Nanobody substitutions against the polyketide-8 synthase acyl carrier protein

The surface this nanobody covers on the polyketide-8 synthase acyl carrier protein from Myxococcota combines a largely hydrophobic patch of helices with neighbouring loops, one of them rich in aspartate. All structures and binding outcomes here are computed rather than measured.

Target sequence: MSAQSQVLNELLTLAAERFRKERSELDEAADMFDALDIDSMQALSLLSALEEKFGVEIPDYEVQDVRTFAELADVVASRI

Starting nanobody (VHH): QVQLQESGGGLVQAGGSLRLSCAASGSVSSRAVMGWYRQAPGKQREFVAISGSRGTEYAGSVKGRFTISRDNAKNTVYLQMNSLEPEDTAVYYCNVLNAFREYWGQGTQVTVSA

Computed backbone of the complex, before any changes:
């Protein structure tokens, strides 16, 4: 399993648990903010949890345009 | 990028009121978190109020006297400050968290005279 696939799977699991959503209903290509019905503080919290899980630090400019689960997973995986 | 323009500060007597405004320009999501912080001379910047999708939060020292509100159509956040006290004297900063990036205004001075 690729690093991207592992990160994406963990992200979807974490997001579903954290925001009480059905894992099976989260589409990797969907806008995370809409799919999870969250604001920017909640989204930053999710990113922070992912950084801790994988032991990475992501510069602001690499995530400033990120909207989808797949995009976030790509950025995190690139730092592993 | 997001740029912030604060207004509404000034000099007011204790017991008076002021309303601060902060207009955000650029691409700002309706899911952004907007808020206010303040810094008195010689002190650390402290939280005042925030507005997000989970509602509003206030620092204990301003609760009941200050009210945050926002107009998403104008990308503007307001701070209504009532029953002002000399201890509220500070530079007030607008703060916006848009997606994964945080932005700060330059600040507006509020001075409350006894």
């Amino acid at each position: 399993m690729s690093a991207q696939s592992q990160v994406l799977n963990e992200l979807l699991t974490l997001a579903a648990e954290r925001f009480r959503k059905e894992r099976s209903e989260l589409d990797e290509a969907a806008d995370m903010f809409d799919a999870l019905d969250i604001d920017s503080m909640q989204a930053l919290s999710l990113l922070s949890a992912l950084e801790e899980k994988f032991g990475v630090e992501i510069p602001d400019y690499e995530v400033q345009d990120v909207r989808t689960f797949a995009e976030l997973a790509d950025v995190v995986a690139s730092r592993i | 990028q997001v740029q912030l323009q604060e207004s509404g500060g000034g000099l007011v007597q204790a017991g008076g009121s002021l309303r601060l405004s902060c207009a955000a320009s650029g691409s700002v999501s309706s899911r952004a978190v907007m808020g206010w912080y303040r810094q008195a001379p010689g002190k650390q910047r402290e939280f005042v109020a925030i507005s997000g999708s989970r509602g509003t939060e206030y620092a204990g020292s301003v609760k009941g006297r200050f009210t945050i509100s926002r107009d998403n159509a104008k990308n503007t956040v307001y701070l209504q400050m009532n029953s002002l006290e000399p201890e509220d004297t500070a530079v007030y900063y607008c703060n916006v968290l848009n997606a994964f990036r945080e932005y700060w205004g330059q600040g507006t001075q509020v001075t409350v005279s006894a």

Numbering runs sequentially along each chain, without an antibody scheme. In the starting model, all three of the binder's CDR loops reach the target. Each design is made from the best one so far, called the reference, and compared with it. A substitution carries forward only when its design becomes the reference.

1. Assuming the binder acquires G52S in CDR2, the complex is predicted to be less stable. Gly52 makes only glancing contact with the target's Asp39, and the serine variant has no reliable bound model. The loop may need glycine's small size or backbone freedom, but the contacts do not settle this.

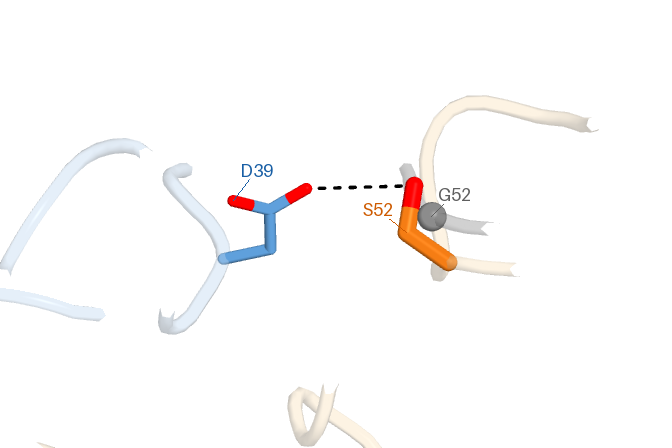
G52S beside target Asp39, with the old side chain in gray, the new one in orange and target residues in blue. Each close-up shows one of several predicted models, with close polar atoms joined by dashes; the text counts only contacts that most of the models share.

2. F100V in CDR3 is predicted to be highly detrimental to binding relative to the reference. Phe100 nestles among the target's Met32, Phe33, Ala43, Leu44, Leu47, Val63 and Val66, whereas the valine variant cannot be placed with confidence. Valine is also hydrophobic, but is probably too short to fill the pocket these residues form.

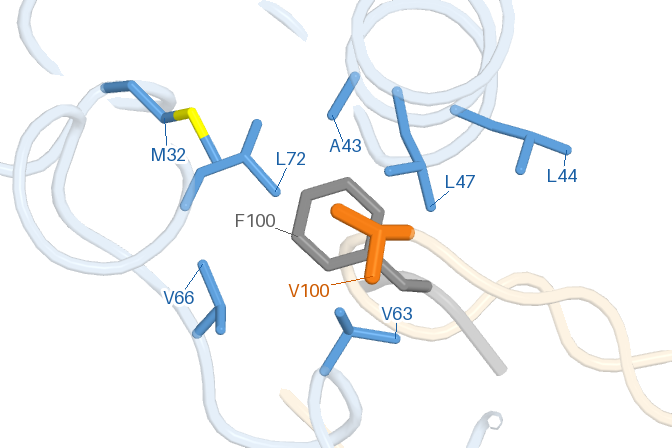
F100V among target Met32, Ala43, Leu44, Leu47, Val63, Val66 and Leu72.

3. For the R31L variant, predicted affinity falls sharply. Arg31 in CDR1 forms salt bridges with the target's Asp34 and Asp37 and hydrogen bonds to the target backbone at Phe33 and Ile38, while its own backbone bonds to target Ser40. No dependable complex emerges with leucine, plausibly because its side chain offers this acidic edge neither charge nor hydrogen bonds.

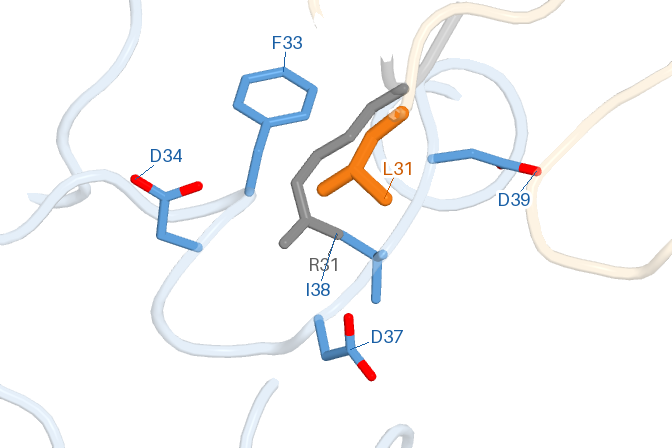
R31L with target Phe33, Asp34, Asp37, Ile38 and Asp39.

4. Given N98L in CDR3, modelled binding drops steeply. Asn98 only brushes the target's Ser40, yet the leucine variant has no convincing binding mode. So light a contact does not explain the loss. Asparagine may instead help shape the loop that presents the binder's Phe100.

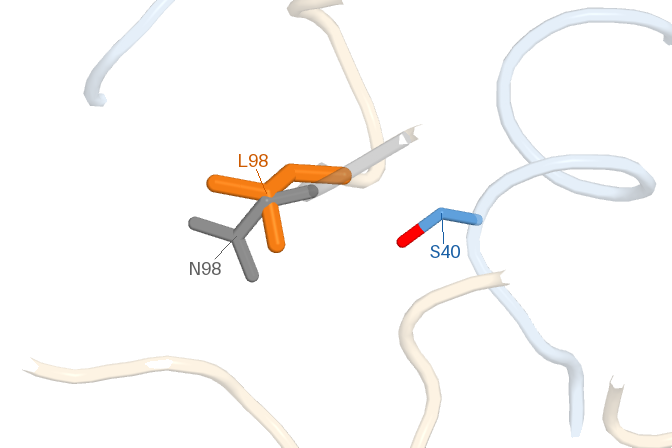
N98L overlaid on the reference pose, near target Ser40.

5. With I50V in CDR2, the complex is expected to be about as stable as before. Ile50 rests against the target's Met41, while valine, one carbon smaller, keeps no consistent target contact. That packing apparently contributes little, and the starting nanobody remains the reference.

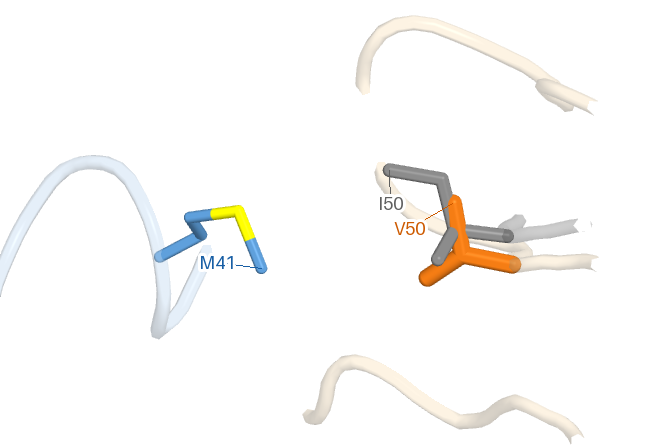
I50V next to target Met41.

6. E102H in CDR3 is predicted to benefit binding, and this design becomes the reference. Glu102 has no persistent contact with the target, and histidine just grazes the target's Leu44. That hardly accounts for the gain. One possibility is that removing a negative charge makes the binder a better electrostatic match for an acidic protein.

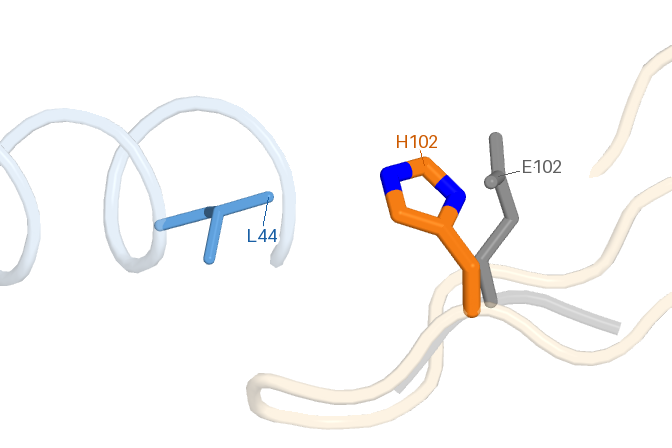
E102H next to target Leu44.

7. For the R101V variant, computed affinity rises relative to the reference. Arg101 in CDR3 lies against the target's Asp60 and Gln64, forming a salt bridge with the first and a hydrogen bond with the second. Valine keeps the packing and loses both polar interactions, so the contacts alone do not explain the improvement. Perhaps those bonds fail to repay the cost of immobilizing and partly dehydrating arginine. R101V joins E102H in the reference.

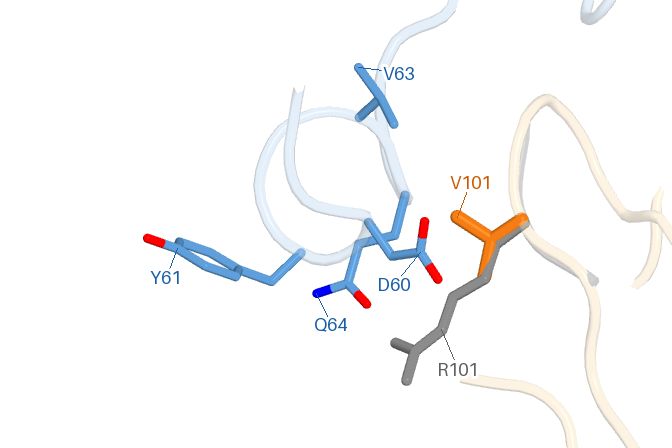
R101V with target Asp60, Tyr61, Val63 and Gln64.

8. Given R31W and V33K together in CDR1, predicted binding drops steeply. In the reference, the binder's Arg31 holds its salt bridges and its Val33 sits against the target's Asp39 and Met41. The double variant yields no trustworthy arrangement. Losing the arginine network and forcing a long, charged lysine into a snug site could both hurt, but this design cannot separate them.

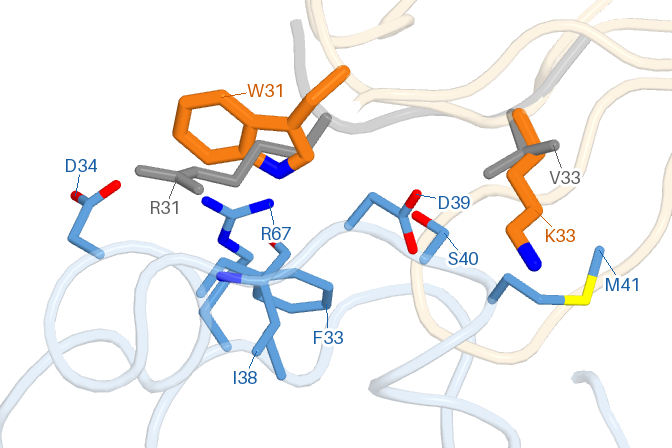
R31W and V33K overlaid on the reference pose, with target Phe33, Asp34, Ile38, Asp39, Ser40, Met41 and Arg67.

9. Assuming the binder acquires V33S alone, the complex is predicted to be much less stable. Valine's branched hydrocarbon meets the target's Asp39 and Met41, and with serine the bound position becomes uncertain. A smaller, polar side chain presumably cannot supply the same packing against methionine, even though it could in principle hydrogen bond to aspartate.

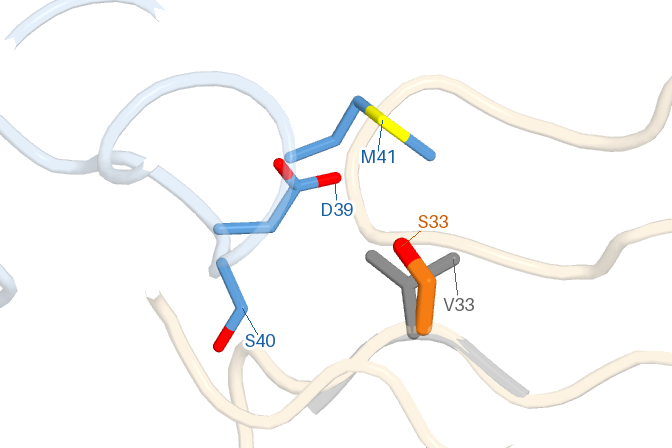
V33S overlaid on the reference pose, with target Asp39, Ser40 and Met41.

10. S53T in CDR2 is likely neutral for binding, according to the computation. Ser53 hydrogen bonds to the target's Asp39 through both backbone and side chain, whereas threonine simply leans against that residue. Either the packing offsets the lost bonds or they are worth little in competition with water. The reference keeps serine.

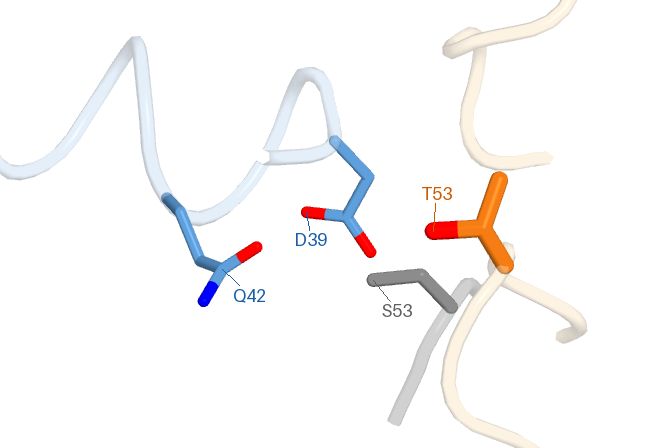
S53T with target Asp39 and Gln42.

11. For the F100Q variant, predicted affinity falls far below that of the reference. The binder's Phe100 occupies the hydrophobic pocket, where it now also reaches the target's Leu72. Glutamine gives no credible docked structure. It is longer than valine, but burying its amide among nonpolar side chains is probably costly, and it lacks the ring's broad packing surface.

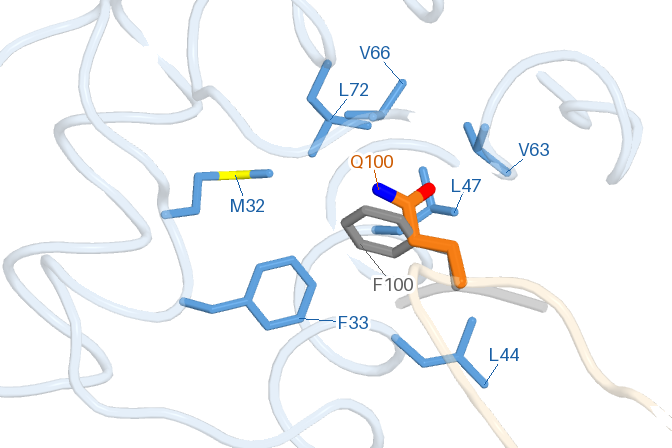
F100Q overlaid on the reference pose, among target Met32, Phe33, Leu44, Leu47, Val63, Val66 and Leu72.

12. With R31S in CDR1 and I50F in CDR2, modelled binding drops. Ser31 retains the backbone hydrogen bonds with the target's Ser40 and still touches its Phe33, but the salt bridges and arginine's side-chain bonds to the target backbone disappear. Phe50 presses against target Met41, which isoleucine only skims in this reference. The lost arginine network is the likelier cause, although neither substitution is tested alone.

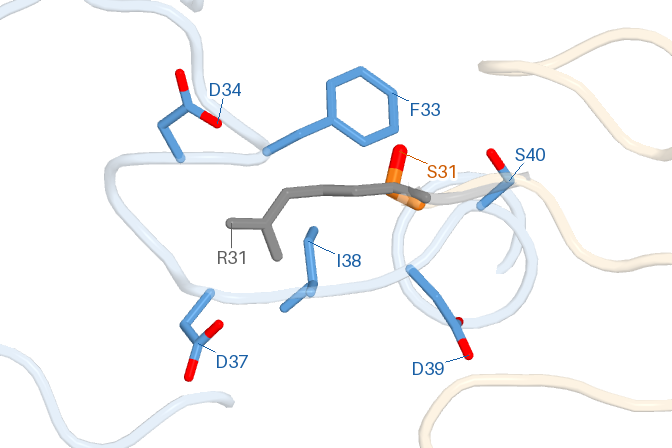
R31S with target Phe33, Asp34, Asp37, Ile38, Asp39 and Ser40.

13. If the binder takes I50V, this time alongside His102 and Val101, the complex is expected to be about as stable as the reference. Isoleucine and valine both make marginal contact with the target's Met41. This again suggests that the extra carbon matters little, and Ile50 stays.

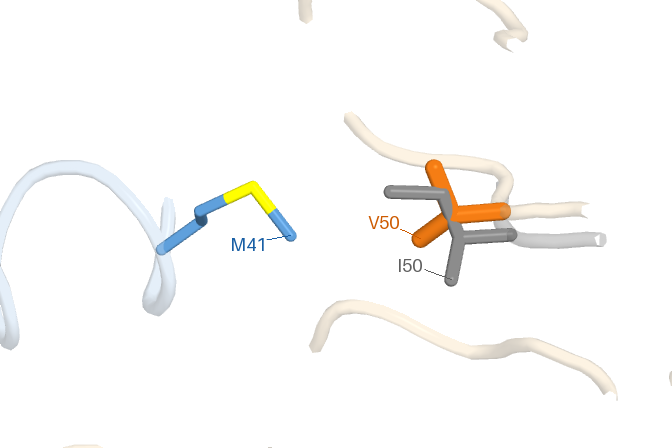
I50V beside target Met41.

14. V33Y is predicted to be strongly detrimental to binding. In place of valine's fit against the target's Asp39 and Met41, tyrosine gives no well-defined complex. Its ring may be too bulky for the space. Taken with the serine result, this points to a CDR1 site suited to a compact nonpolar residue.

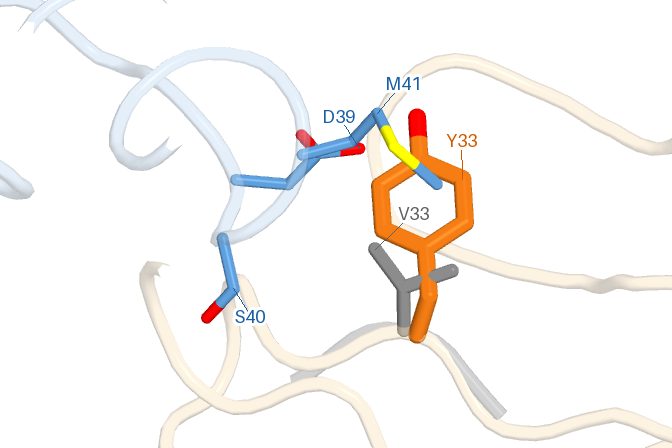
V33Y overlaid on the reference pose, with target Asp39, Ser40 and Met41.

15. For the variant with R54G in CDR2 and A99Q in CDR3, computed affinity rises, and both substitutions enter the reference. Arg54 lies against the target's Gln42, while glycine only lightly meets target Asp39. Gln99 preserves alanine's packing with target Phe33 and its backbone hydrogen bond to target Ser40, then adds hydrogen bonds to the target's Arg67 and Gln64 backbone. Glutamine's longer, polar side chain is an attractive explanation, but removing the binder's arginine may also contribute, so the gain belongs to the pair.

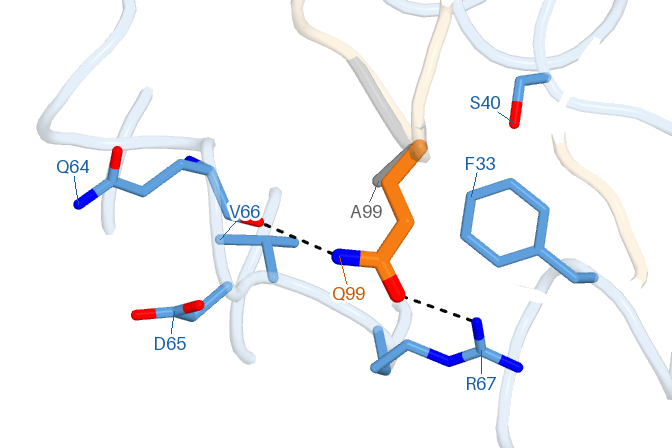
A99Q with target Phe33, Ser40, Gln64, Asp65, Val66 and Arg67.

16. Given R31W as a single substitution, predicted binding drops. Tryptophan spreads over the target's Phe33, Asp34, Asp39 and Arg67, hydrogen bonds to its Asp34 and preserves the backbone bonds with its Ser40. Gone are the salt bridges and the bonds to the target backbone at Phe33 and Ile38. Broader packing apparently cannot replace arginine's charge and hydrogen-bond donors here.

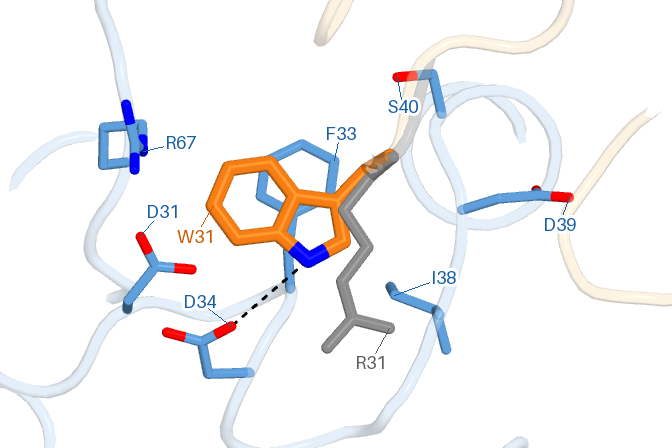
R31W with target Asp31, Phe33, Asp34, Ile38, Asp39, Ser40 and Arg67.

17. Assuming the binder acquires F100D, the modelled complex is far less stable. The ring that fills the target's hydrophobic pocket gives way to a short carboxylate, and no reliable bound orientation remains. Aspartate would probably leave the pocket underfilled while burying a negative charge in an already acidic target.

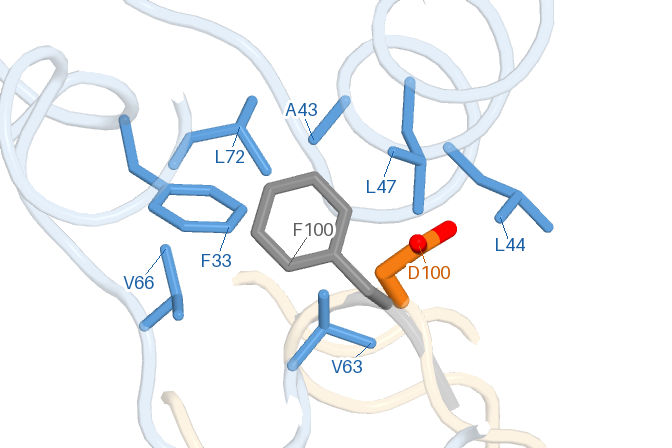
F100D overlaid on the reference pose, among target Phe33, Ala43, Leu44, Leu47, Val63, Val66 and Leu72.

The best overall is design 15, which carries R54G, A99Q, R101V and E102H. It is predicted to bind far better than the starting nanobody, and its interface is modelled with confidence.

Final sequence: QVQLQESGGGLVQAGGSLRLSCAASGSVSSRAVMGWYRQAPGKQREFVAISGSGGTEYAGSVKGRFTISRDNAKNTVYLQMNSLEPEDTAVYYCNVLNQFVHYWGQGTQVTVSA

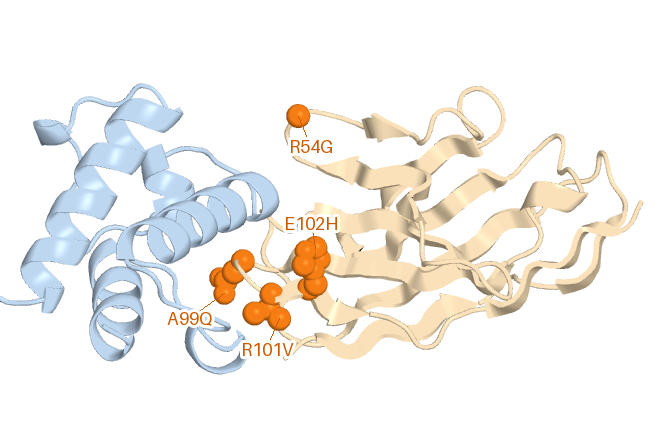
The whole final complex, with the target in pale blue, the binder in pale orange and side chains that differ from the start as orange spheres.

Against this target, the predictions favor an interface built on the binder's Phe100, Arg31 and Val33: an aromatic ring for the pocket between the helices, a positive hydrogen-bond donor for target Asp34, Asp37 and the nearby backbone, and a compact hydrophobe against target Asp39 and Met41. They also favor keeping the binder's Asn98 and Gly52 despite their sparse contacts. Binder Leu97 contacts the target's Ser40, Met41 and Leu44, but its importance is untested.

The predicted gains come from around that core: histidine in place of glutamate at binder position 102, valine at 101, and glutamine at 99 paired with glycine at 54. Conservative substitutions at binder positions 50 and 53 make little difference. The predictions argue against small, polar or charged residues at 100, giving up arginine at 31, and either a small polar or a bulky side chain at 33. They also suggest judging each salt bridge in its setting, since every design that replaces the binder's Arg31 fares worse, while replacing its Arg101 with valine improves computed binding.